# Swaps in a minibinder against a DksA C4-type domain-containing protein

The target is a DksA C4-type domain-containing protein from Gammaproteobacteria.

Target sequence: MPRDITHKKSHHNAQGPRAMTDDELISEFTRLAERDGKTVLEVGVVTWGGAHSHSPELSWKAFRQWSRPPTNERLAAAQMKALETSRFFRVCRHCKERVNAGHMLDQEICQSCAEKELGVTF

Starting binder sequence: GLSEEEFYTRALEEFLEYLRRRGIKVEVEVSEEEFRRYSKRILKLLEKRFPHLFREFMERFMRRVARQ

In silico complex, binder last:
């Protein structure tokens, strides 16, 4: 059970315009998986091209792996490195918030900022 | 032919109608001048959110424009 930070702060609109902290981004977009006997840190990137859906999906990419479960320190360092990796997360030049790379419109502005600037509501 | 602004304005108008016919509601709340000026950027945003529908629409749209 998550510690309720994201859900309770967002009144059931988890995908609203609210900025996410680094801890929330890690919770939402990283996970540990077991692959071929190794522990793998995977990072989810938002995609919009699902074959049967017009809603966003997560595409999970391997980022780091270990022959045995990492210590908490090693895991935290890998998670922070993932946040700094541009194929996974970008910082919007307009609002200055870090967002998932799939939530960017282009290299500079996130979709949320673009929607506000262009008057677009989905 | 059409100017770039006219092309994207027409494409945006028609793509919004295409989405509406499929039950997808997208509202664009800007002045008529802003609609024309921002049409390309709005289409880019819509393409990002509806890549399959955009591709289908644009293929047909481009064929119609080429015939004119």
């Amino acid at each position: 059970m998550p510690r309720d930070i994201t859900h309770k702060k967002s009144h059931h609109n988890a995908q609203g315009p609210r900025a996410m902290t680094d801890d929330e981004l890690i919770s939402e977009f990283t996970r540990l998986a077991e692959r071929d006997g190794k522990t793998v840190l995977e990072v989810g990137v938002v995609t919009w091209g699902g074959a049967h859906s017009h809603s966003p999906e997560l595409s999970w990419k391997a980022f780091r792996q270990w022959s045995r479960p990492p210590t908490n320190e090693r895991l935290a360092a890998a998670q922070m490195k993932a946040l700094e990796t541009s194929r996974f997360f970008r910082v919007c030049r307009h609002c200055k918030e870090r967002v998932n790379a799939g939530h960017m419109l282009d290299q500079e502005i996130c979709q949320s900022c673009a929607e506000k600037e262009l008057g677009v509501t989905f | 032919g059409l100017s770039e602004e006219e092309f994207y304005t027409r494409a945006l108008e028609e793509f919004l109608e295409y989405l509406r016919r499929r039950g997808i509601k997208v509202e664009v709340e800007v002045s008529e001048e802003e609609f024309r000026r921002y049409s390309k950027r709005i289409l880019k945003l819509l393409e990002k959110r509806f890549p399959h529908l955009f591709r289908e629409f644009m293929e047909r749209f481009m064929r119609r424009v080429a015939r004119q």

Every structure and binding outcome here comes from computational prediction, not from measurement.

## Trial 1: R49L and L53N

R49L with L53N ranked far lower than the starting design, and the binder could no longer be placed with confidence. In the parent, R49 of helix 3 lay against target W48 and F122 and formed a salt bridge with E115, while L53 of helix 4 rested on target H54. Leucine cannot pair with an acid and asparagine offers less nonpolar surface, so either swap could have contributed.

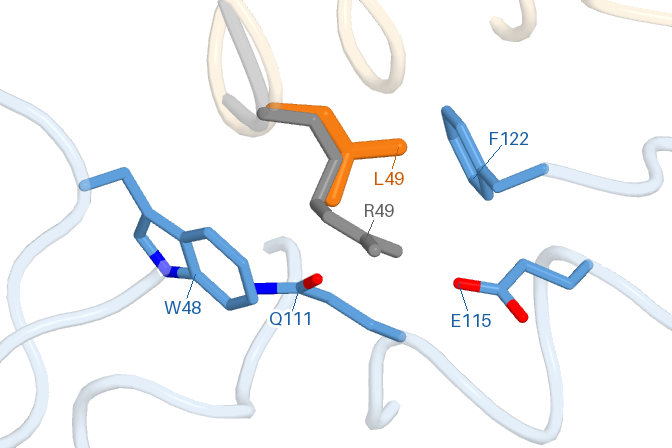
R49L laid onto the parent's pose near target W48, Q111, E115 and F122, with the old side chain gray, the new one orange and target residues blue. Here and below, any dashes link polar atoms that lie close in one sampled model; the text counts only contacts that most of the models share.

## Trial 2: K48Y and R49F

The pair K48Y and R49F underperformed badly in silico, again without a reliable pose. Binder K48, in helix 3, had only grazed target W48, G102, M104, L105 and Q111. Phenylalanine at 49 might seem to suit the target's nearby aromatic rings, but it cannot replace the charge pairing with E115.

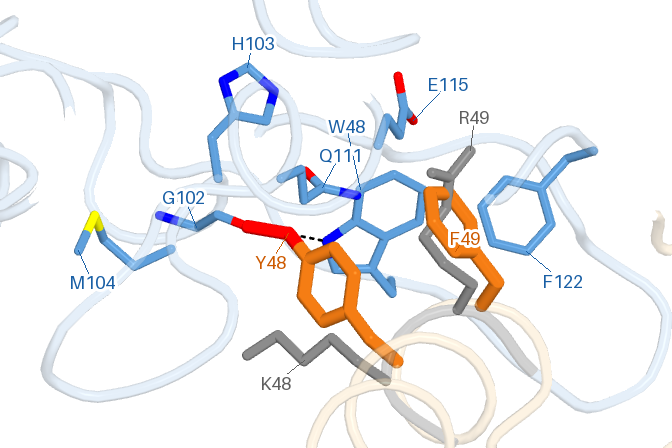
K48Y and R49F with target W48, G102, H103, M104, Q111, E115 and F122.

## Trial 3: E29Y and I42L

Combining E29Y and I42L dropped the design far below the parent and left its placement uncertain. The binder's loop residue E29 had made a backbone-to-backbone hydrogen bond with target G119, and I42 of helix 3 had sat against target L118 and V120. Neither swap directly removes the chemistry behind those contacts, so ring bulk or altered branching may have disturbed the fit.

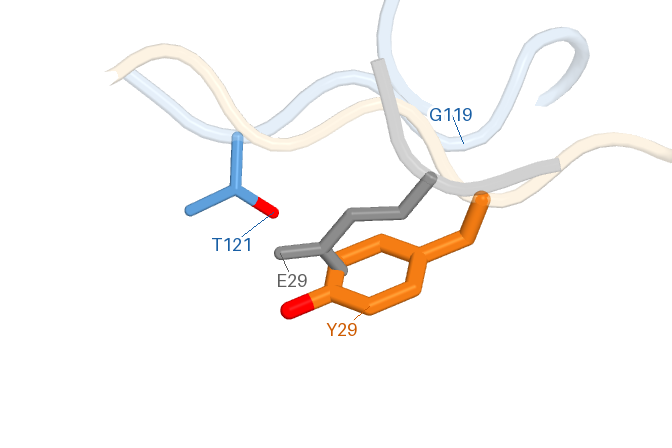
E29Y with target G119 and T121.

## Trial 4: V26E and P51K

The variant carrying V26E and P51K ranked much lower and had no dependable binding mode. Binder V26, in the loop, had touched target F122, and P51 in helix 4 had leaned on target W48. Both swaps put a flexible, charged side chain where a compact nonpolar one had met an aromatic ring, a plausible cause of the loss.

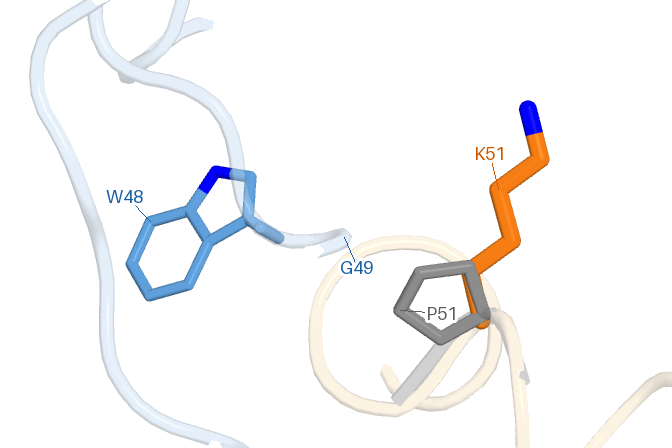
P51K laid onto the parent's pose beside target W48 and G49.

## Trial 5: E29H and R49M

E29H and R49M together underperformed the parent by a wide margin in silico, and no trustworthy pose emerged. Methionine keeps much of arginine's reach toward target W48 and F122 but lacks the charge for E115, hinting that length alone was not enough. The histidine beside target G119 could also have been responsible.

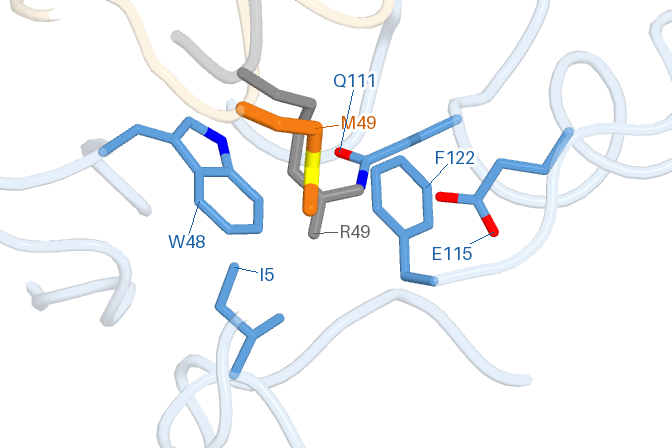
R49M with target I5, W48, Q111, E115 and F122.

## Trial 6: V28I and R49Q

With V28I and R49Q, the design ranked far lower. Loop position 28 remained marginal, while Q49 kept target F122 but lost W48 and the E115 salt bridge.

The binder shifted. Its E29 gained a backbone hydrogen bond with target L118, V30 settled against that same leucine, and R41 paired with target E108. Meanwhile R41 and I42 left L118, and I42 also left V120. Every replacement of R49 so far had accompanied a large drop, suggesting that the arginine anchored the pose, though none was tested alone.

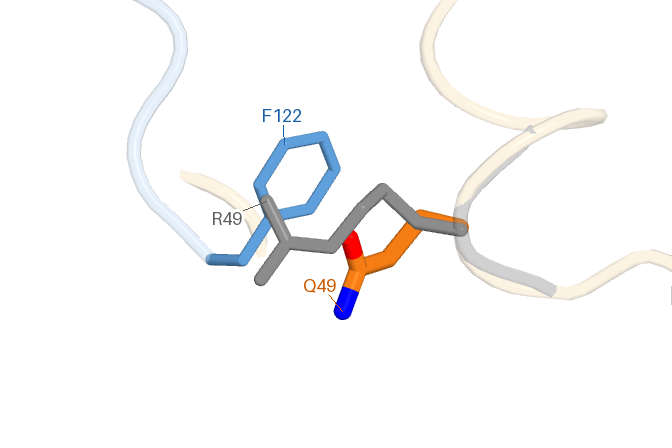
R49Q near target F122, with the old binder laid onto the new pose.

## Trial 7: V26G and K48V

V26G plus K48V fell well below the parent in rank, with no convincing placement on the target. Glycine removed the side chain that had met target F122 and probably loosened the binder's loop. Valine at 48 is also less suited to a helix than lysine, so the loss could not be assigned to one position.

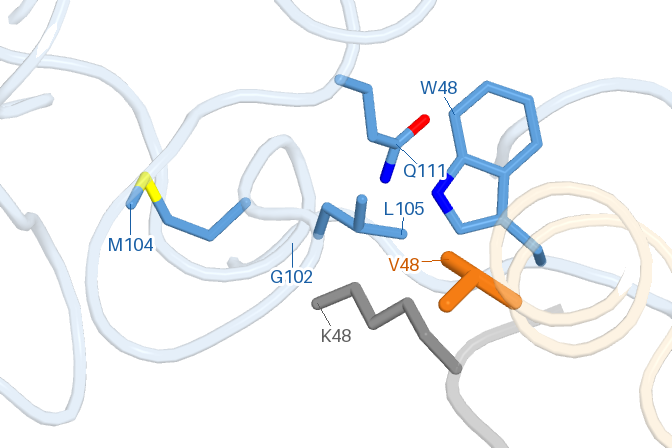
K48V with target W48, G102, M104, L105 and Q111.

## Trial 8: K25R and L53Q

A large drop in rank followed K25R and L53Q. Arginine at loop position 25 skimmed target T121 and F122 just as lysine had. Q53, however, only brushed target A51 and H54, whereas leucine had sat firmly against H54. That weakened contact was the visible difference, although it hardly explained so large a fall.

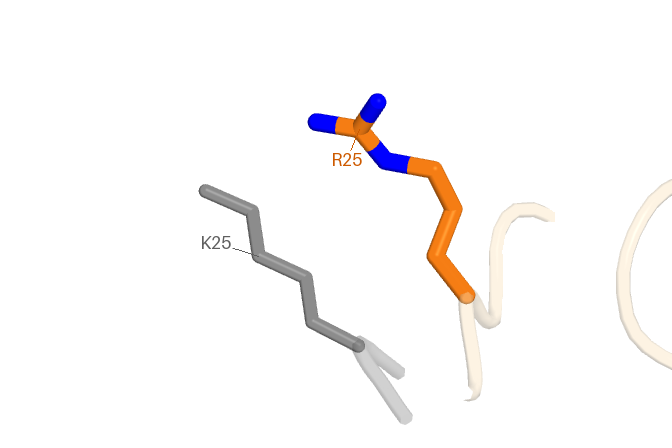
K25R, with no target residue close enough to be drawn.

## Trial 9: I24L and E27D

The swaps I24L and E27D ranked far below the parent. L24, in the binder's loop, lost isoleucine's contact with target H54, while D27 retained the backbone hydrogen bond to target T121.

Elsewhere, binder V30 gained target L118, and R41 traded L118 for L105 and a salt bridge with E108. Binder L45 lost target F122, and R49 lost target W48. These conservative swaps appeared to unsettle helix 3 from a distance.

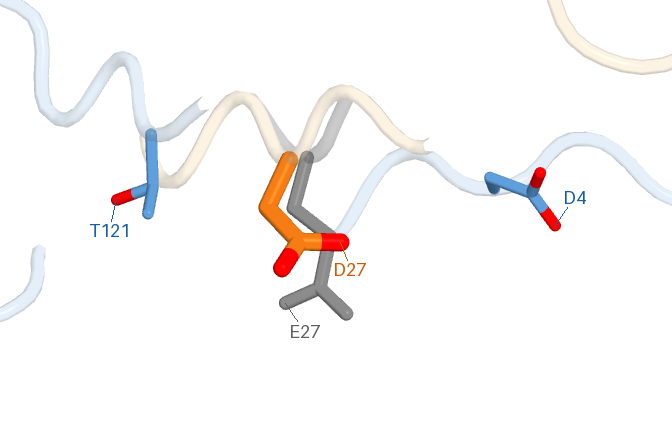
E27D near target D4 and T121, with the old binder laid onto the new pose.

## Trial 10: E29D and F50L

E29D with F50L outperformed the starting design in silico and became the new parent. D29 preserved the backbone hydrogen bond with target G119. In the loop after helix 3, L50 kept target H54 but gave up phenylalanine's contact with F122.

Binder R49 gained a hydrogen bond to target Q111, and L53 lost its contact with H54. The smaller residue at 50 may have let the arginine settle more favorably, but neither swap was isolated.

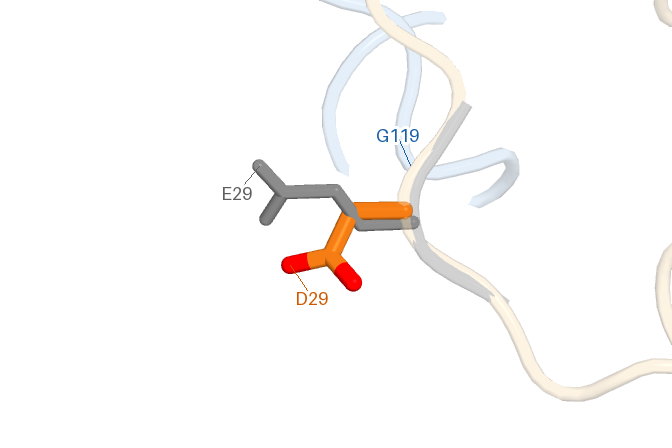
E29D with target G119.

## Trial 11: K25N and K48E

Adding K25N and K48E ranked the design lower than the new parent. Both positions still made only glancing contacts, with E48 no longer reaching target G102. The clearer loss was the hydrogen bond from binder H52, in helix 4, to the backbone of target G49. The charge reversal at 48 may have disturbed this end of the interface indirectly.

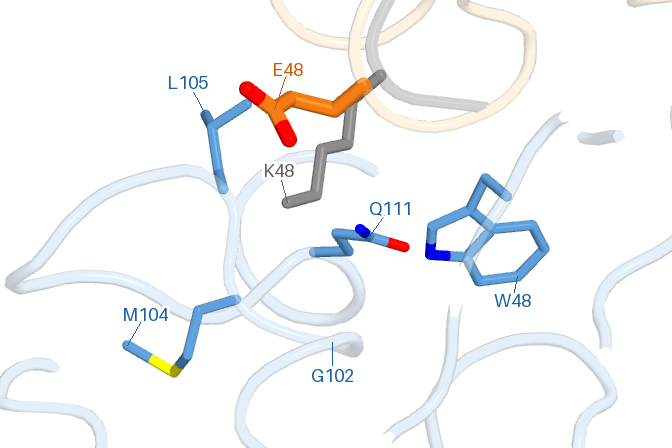
K48E with target W48, G102, M104, L105 and Q111.

## Trial 12: L45M and L46Y

L45M and L46Y underperformed heavily in silico, leaving the pose unresolved. Binder L45 had been the center of helix 3's contact face, touching target L105, Q111, E115, V120 and F122, with L46 also against F122. A more flexible methionine and a larger, partly polar tyrosine probably did not fit this closely shaped site together.

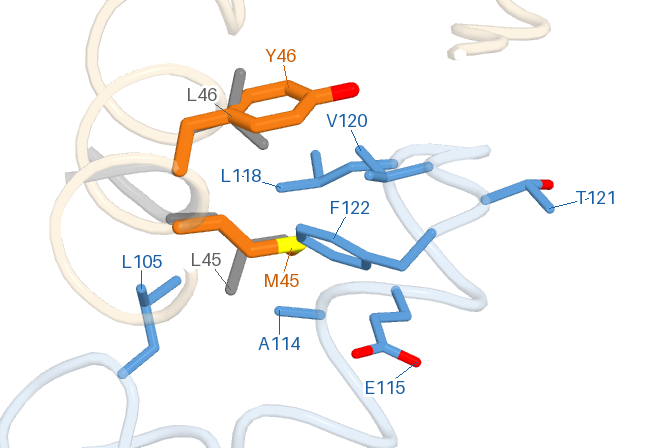
L45M and L46Y with target L105, A114, E115, L118, V120, T121 and F122.

## Trial 13: L50F and H52D

Pairing L50F with H52D ranked far lower than the parent. The restored F50 met target F122 instead of H54. Binder H52 had both rested on target G49 and hydrogen-bonded to its backbone, whereas D52 merely approached target G50 and A51. Aspartate is shorter and cannot normally donate a hydrogen bond, which may explain that loss, but the reversion at 50 could also have cost rank.

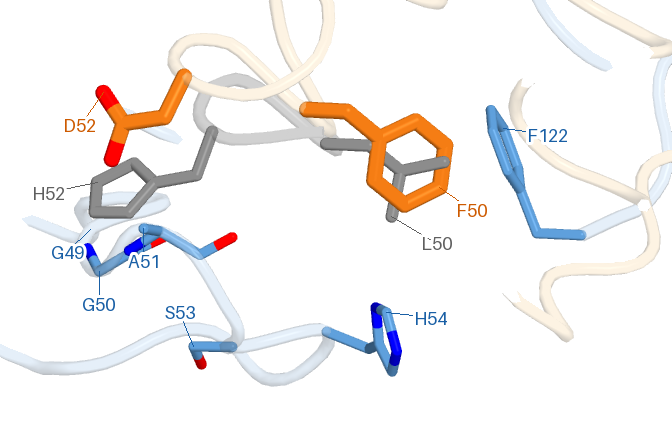
H52D and L50F with target G49, G50, A51, S53, H54 and F122.

## Trial 14: D29N and V30I

D29N and V30I ranked about level with the parent, which was retained. N29 kept the backbone bond to target G119, and I30 stayed at the fringe of target L118 and G119, as valine had. A negative charge at 29 therefore seemed dispensable, consistent with a contact made through the main chain.

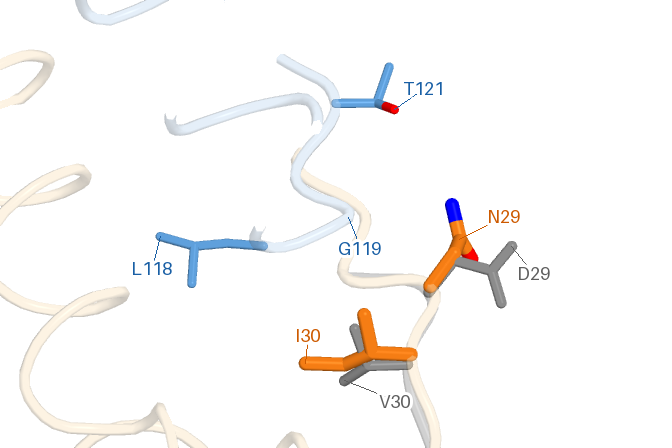
D29N and V30I with target L118, G119 and T121.

## Trial 15: K48R and H52D

The combination of K48R and H52D underperformed the parent in silico. R48 engaged far more closely than lysine, lying against target W48 and L105 and hydrogen-bonding to Q111 and the backbones of G102 and M104. D52, by contrast, held no lasting contact with the target.

Binder D29, V30 and R41 gained packing against target G119, L118 and L105, respectively. Lost were binder I42's contact with V120 and the salt bridges from binder R41 to E117 and binder K44 to D106. The new contacts apparently did not offset the losses, and the value of K48R alone remained unknown.

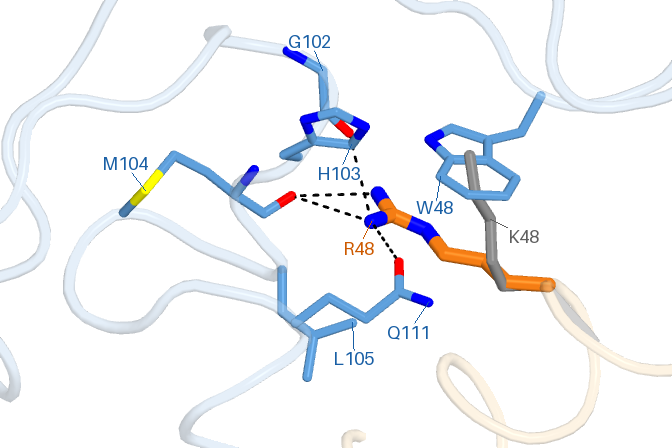
K48R near target W48, G102, H103, M104, L105 and Q111, with the old binder laid onto the new pose.

## Trial 16: R41I and I42L

R41I alongside I42L ranked much lower, and the complex was no longer confidently modelled. In helix 3, R41 had paired with target E117 while lying against L118, and isoleucine cannot make that salt bridge. I42L had now appeared in both this variant and trial 3 with the pose lost, raising the suspicion that target L118 and V120 preferred isoleucine's shape.

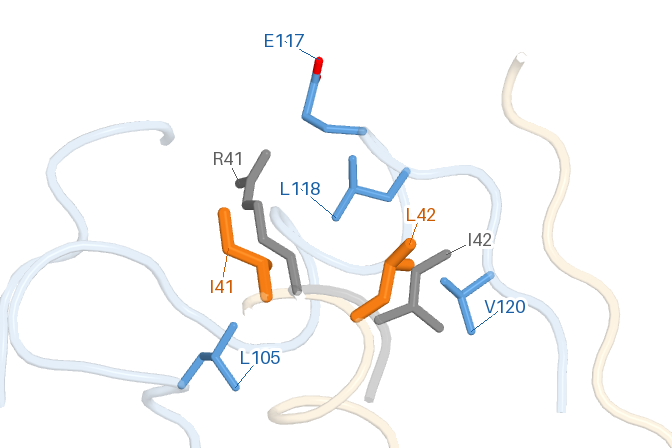
R41I and I42L with target L105, E117, L118 and V120.

## Trial 17: Y38L and K44D

Y38L and K44D ranked higher than the parent, and both were carried forward. L38, in the loop before helix 3, kept tyrosine's contact with target L118, a natural partner for an aliphatic side chain. D44 only grazed target L105, giving up lysine's closer contact there and its salt bridge with D106. That bridge was evidently expendable in this pairing, but the contacts did not explain the gain.

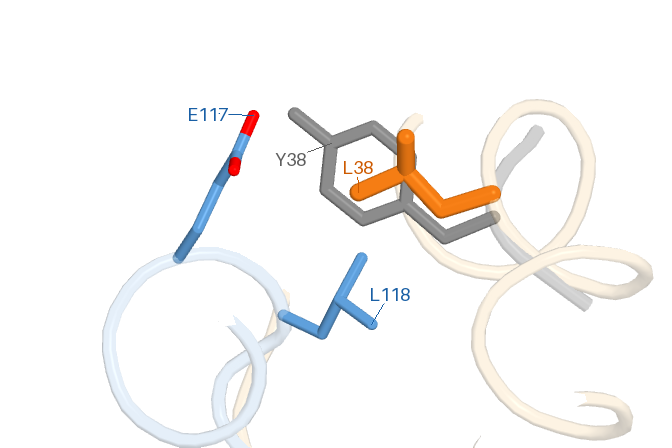
Y38L with target E117 and L118.

## Trial 18: R20E and E27T

R20E with E27T performed much like the parent in silico and was not adopted. Position 20, in helix 1, had no persistent target contact with either charge. T27 maintained the backbone hydrogen bond to target T121, so glutamate's side chain appeared unnecessary for it.

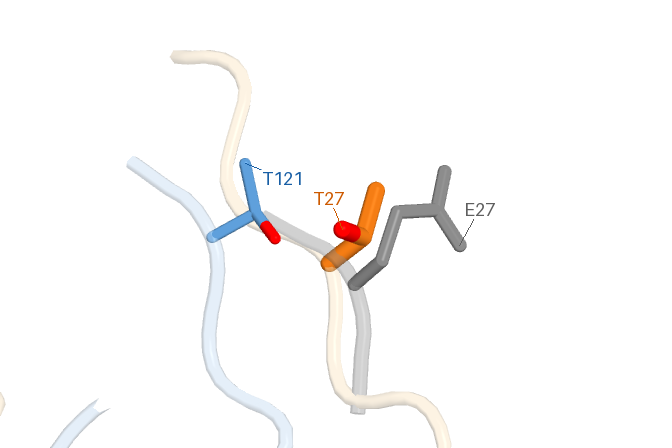
E27T with target T121.

## The best design and what the target wants

The best design came from trial 17 and carried E29D, Y38L, K44D and F50L. It ranked far higher than the start, with a confidently predicted interface.

Final binder sequence: GLSEEEFYTRALEEFLEYLRRRGIKVEVDVSEEEFRRLSKRILDLLEKRLPHLFREFMERFMRRVARQ

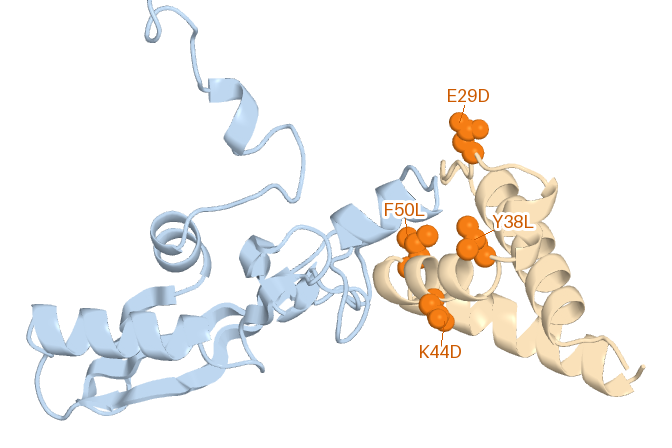
The whole final complex, with the target pale blue, the binder pale orange and side chains that differ from the start shown as orange spheres.

The predictions favor a closely fitted nonpolar face over target L118, V120 and F122, supplied by binder V26, L38, I42, L45 and L46, with L45 reaching the most widely. They also favor flanking arginines: R41 for target E117, and especially R49, which lay against target W48 and F122 while bonding to Q111 and E115.

At one edge, the models favor P51 against target W48, histidine at 52 for the G49 backbone, and leucine at 53 near H54, a contact present again in the final design. Leucine at 50 was in the better-ranked designs, though it had no close target contact in the last model. At the other edge, binder positions 27 and 29 need backbones placed to bond with target T121 and G119. Glutamate or threonine served at 27, and aspartate or asparagine served equally at 29.

The predictions argue against removing either arginine, reshaping positions 24, 42, 45 and 46, stripping the nonpolar side chains from 26, 51 or 53, and placing aspartate at 52 or a ring at 29. Because every swap came with a partner, these cautions are inferences, best supported where they recurred, as at R49.